Designing a minibinder against sigma-70

The site on this target posed a problem of mixed chemistry. Its helices offered small alanines and greasy leucine, valine and methionine side chains, interspersed with arginines and acidic residues. A binder had to cover the nonpolar surface without stranding the charged groups away from water. The target was the RNA polymerase subunit sigma-70 from Sphingomonadaceae, possibly a single domain of it.

Target sequence: MADPHLANYTDEDFRDELLATLPHLRAFARGLCGRHDFADDLTQEAAIKAWTARERYQPGTNMRAWTFAILRNHYLSELRRSRRQTDLDEGVAERLLVMNADQEGPLHLSDMEDALQKLNPERREAVLLVGAGGFTYEEAAAIADCAVGTMKSRVARARTDLAKLLDSDPGEAASPKKKAKSGSRKTS

Starting design: SRIEQYLKLAQAKLAELREMHKKAMERLAKAGGEEAEEIRREIGEITYSIVTTIFPINILEGLLA

This is the structural model for those sequences.
Amino acid sequence: MADPHLANYTDEDFRDELLATLPHLRAFARGLCGRHDFADDLTQEAAIKAWTARERYQPGTNMRAWTFAILRNHYLSELRRSRRQTDLDEGVAERLLVMNADQEGPLHLSDMEDALQKLNPERREAVLLVGAGGFTYEEAAAIADCAVGTMKSRVARARTDLAKLLDSDPGEAASPKKKAKSGSRKTS
Amino acid sequence: SRIEQYLKLAQAKLAELREMHKKAMERLAKAGGEEAEEIRREIGEITYSIVTTIFPINILEGLLA
Repeated sequence: MADPHLANYTDEDFRDELLATLPHLRAFARGLCGRHDFADDLTQEAAIKAWTARERYQPGTNMRAWTFAILRNHYLSELRRSRRQTDLDEGVAERLLVMNADQEGPLHLSDMEDALQKLNPERREAVLLVGAGGFTYEEAAAIADCAVGTMKSRVARARTDLAKLLDSDPGEAASPKKKAKSGSRKTS
Repeated sequence: SRIEQYLKLAQAKLAELREMHKKAMERLAKAGGEEAEEIRREIGEITYSIVTTIFPINILEGLLA
């Protein structure tokens, strides 16, 4: 039996809900990729994909969770494509990061964005979903297509990594010997 | 802590953005035509900035909890 509040759910109702979600999608994309241009492109494509798939959306459920999953899947697809094509562009991205990351002085909110970009991608995603997005671990795990225990572990590790990054002074000595996420290596 | 300092910075920025949003909404109420469309675009960007500021606040509060 249909829920009376969901009776006559129209394309206009979907559009209005999607439009209200767009700033959150854009913020999530910005946190994942760290660039305004790419975040806007991701958001636009996620919105198009959501609209195209709107008949699969169940009215009365969580539009943000549904659209975040669409954006996340598109982002991962773009990352896989970029990695196969990125050898030429990798140097440009590194140069841009260097120019802006070394600003000395008082604390800036861009330091938070920089710290997020230093996280392992799965940990960054996890803290953006749970810590920033307000999703439960169950919801975030569904969005990220992982077990709930995996999501809890990723969030805990992301918070530990971020606290360390944000409490370090600018110019902290690099510690390349620290392998924060390594599995054990069985040979020497 | 530096995390508390970042939180204070983000909270101060959010307060500034909410005031900008309020003022832009007041300006929109008095505007028409092309001016109103420009103000709507401005409000859209302020709204995005608000959300991108709320995200770090939520994360930072989680680090302190």

The 65-residue binder met the target with two helices. Helix 1 lay near the target's Leu109, Asp111 and Leu166, while helix 2 ran from the target's Pro23 and Ala27 across to Met112 and Ala132. All structures were predicted, and every effect reported here rests on a computed assessment of the interface, with nothing measured. Each mutant was made from, and compared with, the best design so far, called the incumbent.

1. F55Y added a hydroxyl to Phe55 in helix 2, whose ring lay against the target's Ala27, Phe28 and Ala132. The predicted effect was stronger binding, and the mutant became the incumbent. Tyr55 kept both alanines but left Phe28. Elsewhere, the binder's Tyr48 lost its hydrogen bond to the target's Arg30, and its Val51 drew away from Ala27. These contacts did not explain the gain.

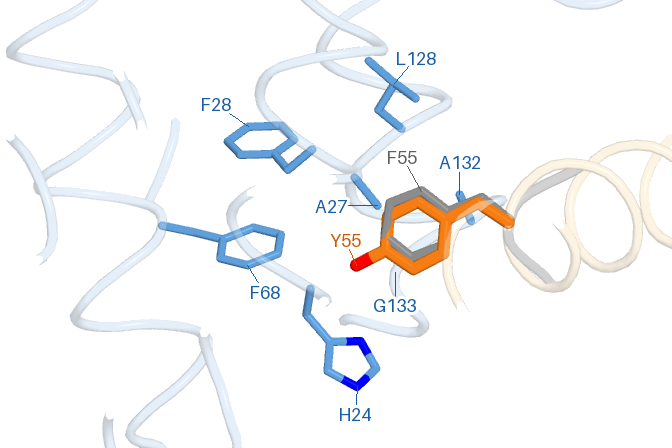
The F55Y replacement near the target's Ala27, Phe28 and Ala132, with the old side chain gray, the new one orange and target residues blue. Each close-up shows one of several predicted models, with close polar atoms joined by dashes; the description keeps to bonds found in a majority of the models.

2. V51T changed a helix 2 valine that rested on the target's Pro23 and His24. The mutant showed a loss in predicted affinity relative to the incumbent and was set aside. Thr51 kept those neighbors and also reached Ala27. Threonine has nearly the shape of valine, so the likely cost was placing a hydroxyl, which needs a hydrogen-bonding partner, where a methyl group had been.

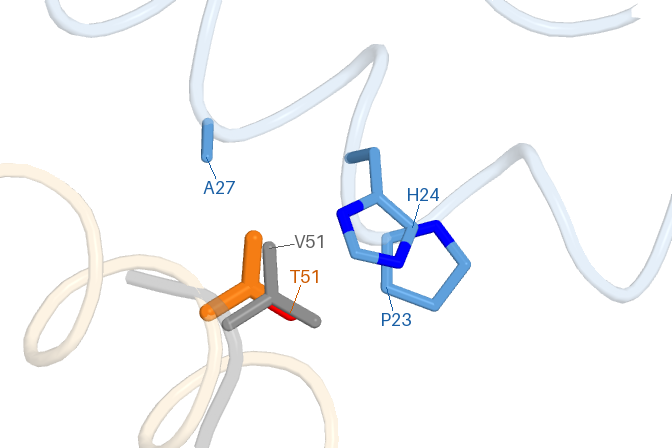
V51T beside the target's Pro23, His24 and Ala27.

3. L9T shortened Leu9 in helix 1, which touched the target's Leu107 and Leu109. Modelled recognition of the target was poorer, and Leu9 stayed. Thr9 contacted the target's His108 and neither leucine. A short polar side chain probably could not complete this small hydrophobic cluster, and threonine also favors helices less than leucine does.

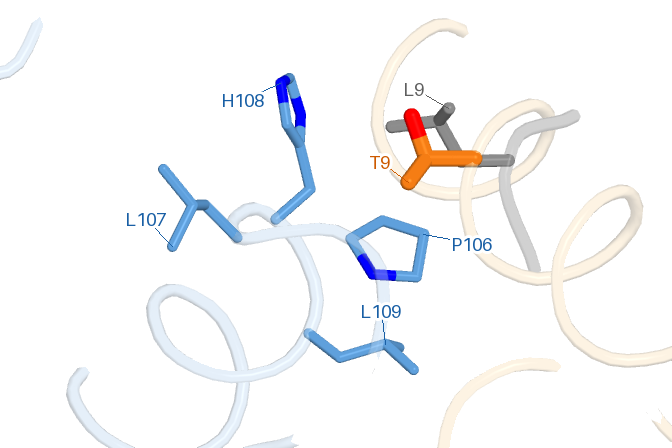
L9T with the target's Leu107, His108 and Leu109.

4. E45L and N58H came together in helix 2. Glu45 only grazed the target's Arg26 in this incumbent, while Asn58 lay against the target's Ala132 and hydrogen-bonded to its backbone. The pair appeared to compromise predicted binding and was dropped. Leu45 made no lasting contact, and His58 kept the hydrogen bond without the close packing. Either the missing charge or the altered fit could have been responsible.

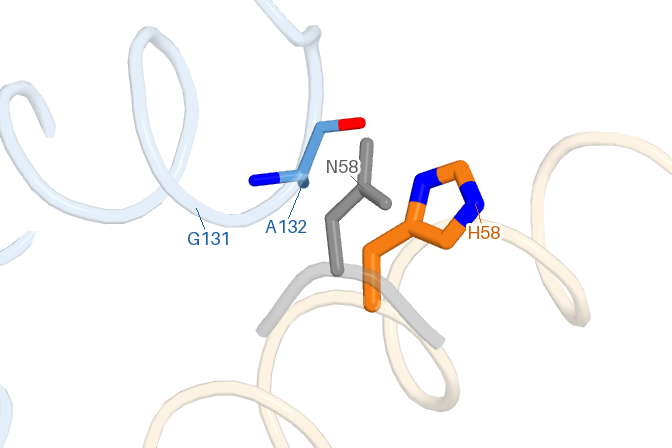
N58H next to the target's Gly131 and Ala132.

5. Y55W enlarged the ring that sat on the target's Ala27 and Ala132. In the prediction, the change seemed to hurt, so Tyr55 remained. Trp55 kept both alanines and reached the target's Leu128, but the binder's Asn58 no longer nestled against Ala132. The bulky indole may have gained its extra reach at a neighbor's expense.

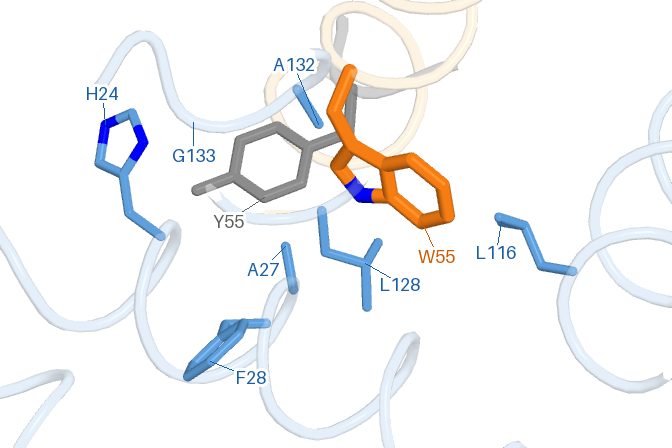
Y55W among the target's Ala27, Leu128 and Ala132.

6. M20E changed a helix 1 methionine with no persistent target contact, and T47I changed a helix 2 threonine that touched the target's Pro23. The expected effect was stronger binding, and both were carried forward. Glu20 also stayed clear of the target, while Ile47 met Pro23. Isoleucine plausibly suited proline's nonpolar ring, and glutamate may have suited the binder's own surface, but neither was tested alone.

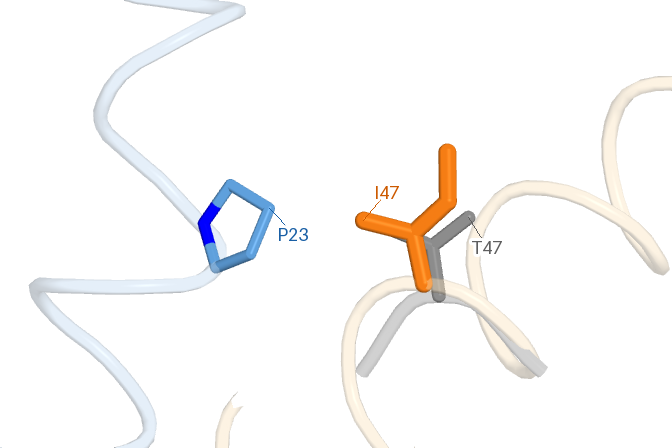
T47I against the target's Pro23.

7. P56K replaced a proline within helix 2 that touched the target's Met112. The mutant showed a gain in computed affinity and became the incumbent. Lys56 kept Met112 and formed a salt bridge with the target's Glu113. Lysine probably suited this spot because its hydrocarbon stem could lie along the methionine while its charged tip met the acid. Removing proline also restored a backbone NH, which may have steadied the helix.

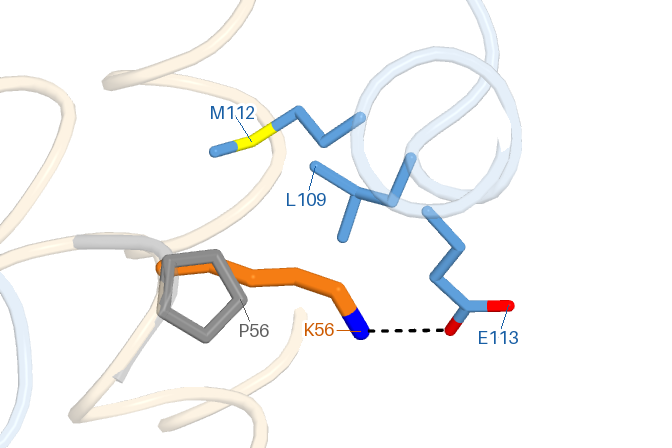
P56K with the target's Leu109, Met112 and Glu113.

8. N58R put a long, positive side chain in place of Asn58, the hydrogen-bonding partner of the target's Ala132 backbone. Predicted recognition was intact but no better, so Asn58 stayed. Arg58 preserved the bond and the packing, yet came close to the target's Arg64, and the binder's Tyr55 lost touch with the target's Gly133. The nearby like charge was apparently tolerable.

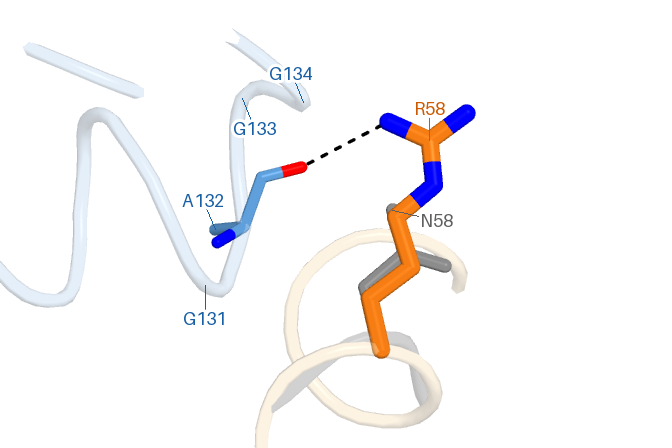
N58R near the target's Gly131, Ala132 and Gly133.

9. Y55E exchanged the ring for an acid. In this incumbent, Tyr55 hydrogen-bonded to the target's His24 and touched Ala27, Ala132 and Gly133. The replacement appeared neutral for computed binding and was not adopted. Glu55 retained only Ala132, against which the binder's Asn58 no longer packed. Meanwhile the binder's Arg2 gained a backbone hydrogen bond to the target's Asp167, and Lys56 reached the target's Leu109. These gains may have offset the losses, though the contacts gave no firm explanation.

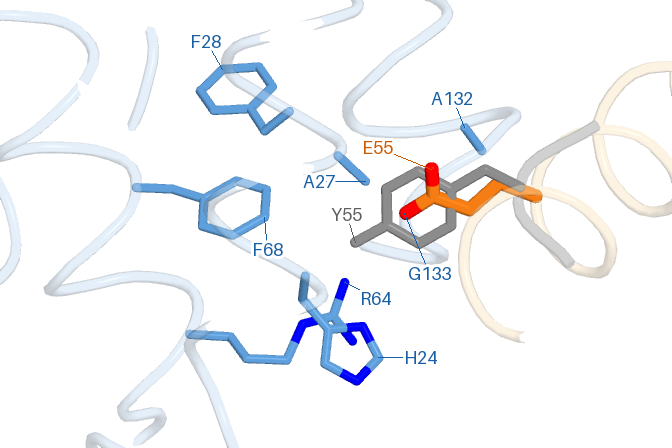
Y55E amid the target's His24, Ala27, Arg64 and Ala132.

10. Y55F removed the hydroxyl that bonded to the target's His24, restoring the original residue. The change seemed to do nothing to predicted binding, and Tyr55 was kept. Phe55 touched Ala27 and Ala132. The binder's Val51 regained Ala27, and its Arg2 and Lys56 made the same gains as in the previous mutant. Tyrosine's earlier advantage thus seemed to depend on the surrounding sequence, and its hydrogen bond looked dispensable.

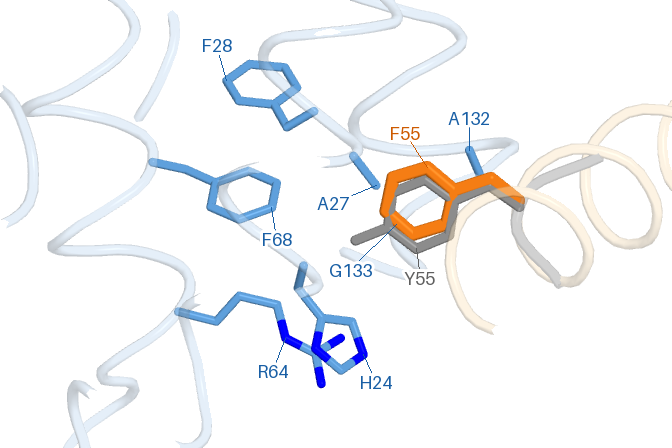
Y55F with the target's His24, Ala27, Phe28 and Ala132.

11. Y6F and G44E were made together. Tyr6 in helix 1 touched the target's Leu107, Asp111 and Leu166 and hydrogen-bonded to Asp111, whereas Gly44 in helix 2 had no stable contact. Binding was predicted to be neither stronger nor weaker, and the incumbent stood. Phe6 lost the hydrogen bond but added the target's Met112, Glu44 brushed the target's Arg26, and the binder's Arg2 again bonded to Asp167. The ring may have mattered more than its hydroxyl, although the two replacements could have masked each other.

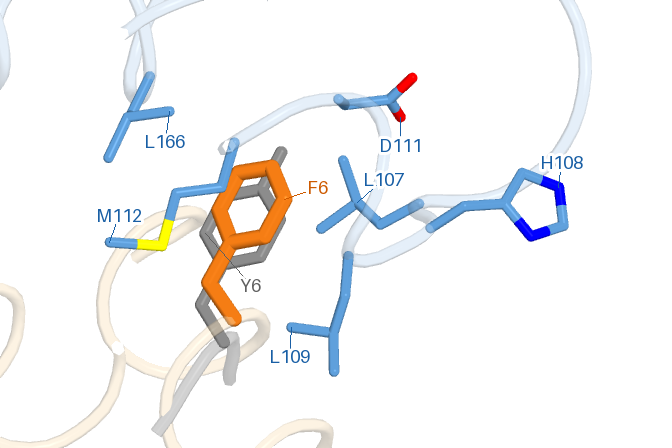
Y6F among the target's Leu107, Asp111, Met112 and Leu166.

12. I59L moved the branch point of a helix 2 side chain lodged among the target's Met112, Val127 and Ala132. The mutant showed parity with the incumbent in modelled affinity and was not retained. Leu59 added the target's Leu116 and Gly131, while the binder's Ile3 and Leu63 picked up the target's Asp167 and Ala163, respectively. The pocket apparently accepted either shape, and wider contact brought no benefit.

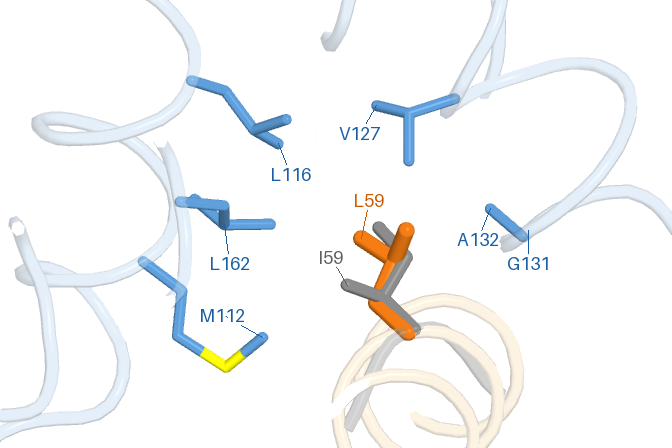
I59L with the target's Met112, Leu116, Val127 and Ala132.

13. Q was the next residue tried at that position: I59Q placed an amide where isoleucine touched the target's Met112, Val127 and Ala132. Computed recognition was unchanged, so Ile59 stayed. Gln59 left Met112, touched Val127, Gly131 and Ala132, and hydrogen-bonded to the Val127 backbone, with a main-chain bond to Gly131 as well. The binder's Tyr55 also bonded to the target's Arg64. Finding backbone partners probably compensated for bringing a polar group into a greasy pocket.

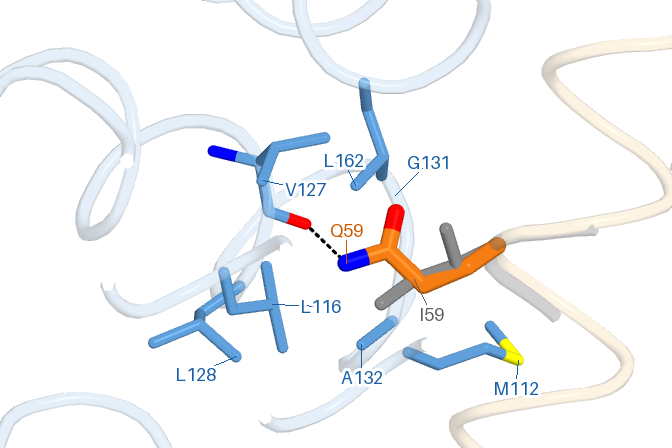
I59Q beside the target's Val127, Gly131 and Ala132.

14. Y48F took the hydroxyl from a helix 2 ring lying against the target's Arg26 and Ala27. It appeared neutral in the prediction, and Tyr48 remained. Phe48 kept both contacts and added the target's Arg30, and the binder's Arg2 bonded to Asp167. The hydroxyl had already lost its Arg30 partner in the first mutant, so there was probably little to give up.

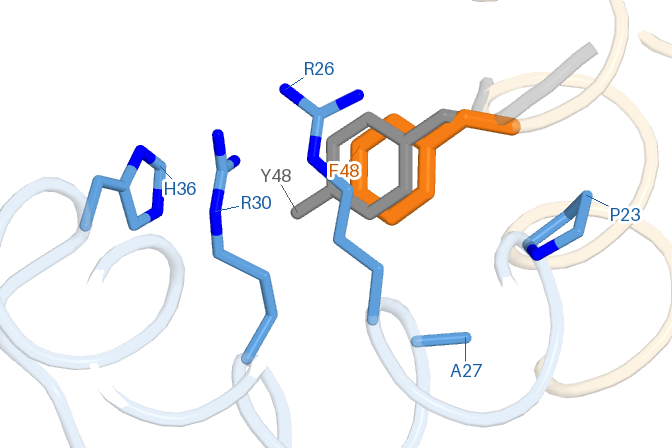
Y48F along the target's Arg26, Ala27 and Arg30.

15. V51Y put a large ring in place of the valine on the target's Pro23 and His24. The change seemed to hurt modelled binding and was discarded. Tyr51 touched the same residues, but the binder's Tyr55 moved its hydrogen bond to the His24 backbone and met the target's Phe28, while Lys56 reached Leu109. Taken with the threonine result, this suggested a position suited to a compact, nonpolar side chain.

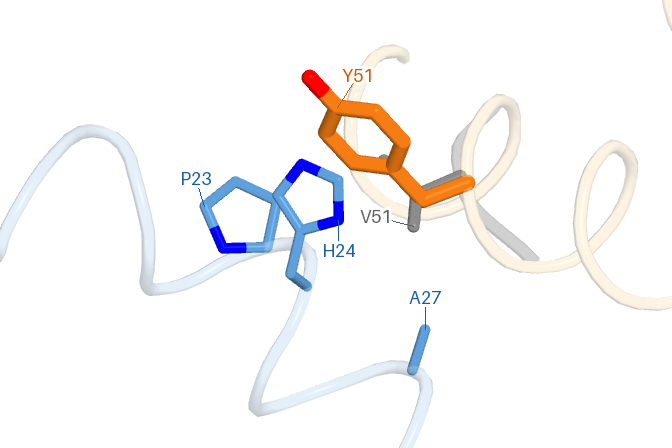
V51Y over the target's Pro23, His24 and Ala27.

16. Y55L substituted an aliphatic side chain for the tyrosine that bonded to the target's His24 and covered Ala27, Ala132 and Gly133. The predicted effect was weaker binding, and Tyr55 stayed. Leu55 held only Ala132. Lost coverage could not be the whole reason, because glutamate had kept that same contact without penalty. Hydrophobicity alone was evidently not enough here.

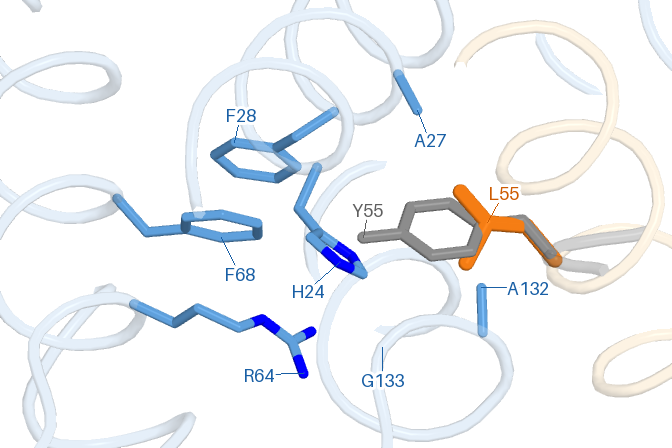
Y55L near the target's His24, Ala27, Ala132 and Gly133.

17. E45Q neutralized Glu45, which in this incumbent formed a salt bridge with the target's Arg26, and V51Y again replaced the valine on Pro23 and His24. The mutant showed a loss in expected affinity, and neither replacement was kept. Gln45 only skimmed Arg26, while Tyr51 kept valine's neighbors and the binder's Tyr55 shifted as in mutant 15. The binder's Tyr48 left the target's Ala27 and bonded to His36. Since V51Y had been unfavorable alone, the cost of losing the salt bridge remained unknown.

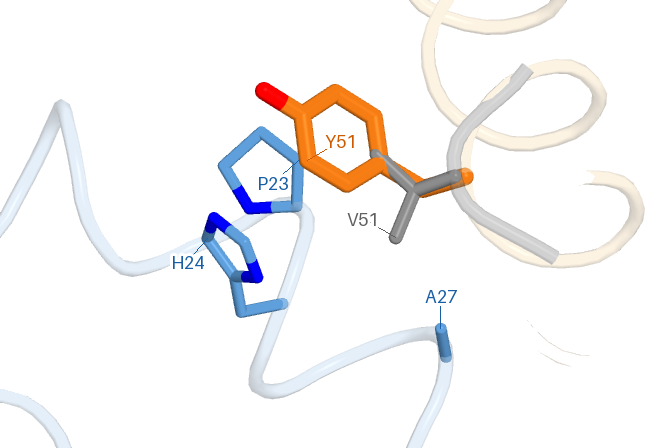
V51Y, here made together with E45Q, at the target's Pro23, His24 and Ala27.

The best design overall was mutant 7, which carried M20E, T47I, F55Y and P56K. Its interface was modelled with confidence, and it was predicted to bind far better than the starting design.

Final design: SRIEQYLKLAQAKLAELREEHKKAMERLAKAGGEEAEEIRREIGEIIYSIVTTIYKINILEGLLA

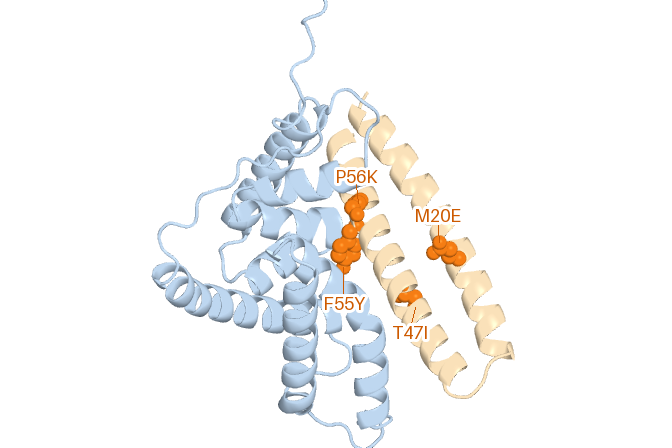
The final complex, with the target pale blue, the binder pale orange and the side chains that differ from the start shown as orange spheres.

In helix 1, the predictions favored leucine over threonine at position 9, against the target's Leu107 and Leu109. An aromatic ring at position 6 covered the target's Asp111 and Leu166, though no non-aromatic residue was tried there.

In helix 2, they favored compact, nonpolar Val51 on the target's Pro23 and His24, and Lys56 spanning the target's Met112 and Glu113. Ile47 on Pro23 was favored only in company with Glu20. Either tyrosine or phenylalanine served at position 48. Position 55 took tyrosine, with phenylalanine and glutamate matching it in the later background. Asparagine or arginine at 58 could bond to the target's Ala132 backbone, and position 59 accepted isoleucine, leucine or a glutamine with backbone partners. Glu45 paired with the target's Arg26, although its contribution was never isolated.

The predictions argued against threonine at 9, threonine or tyrosine at 51, tryptophan or leucine at 55, and Leu45 combined with His58. They favored matching each side chain's size and polarity to its surroundings over simply adding bulk or contacts.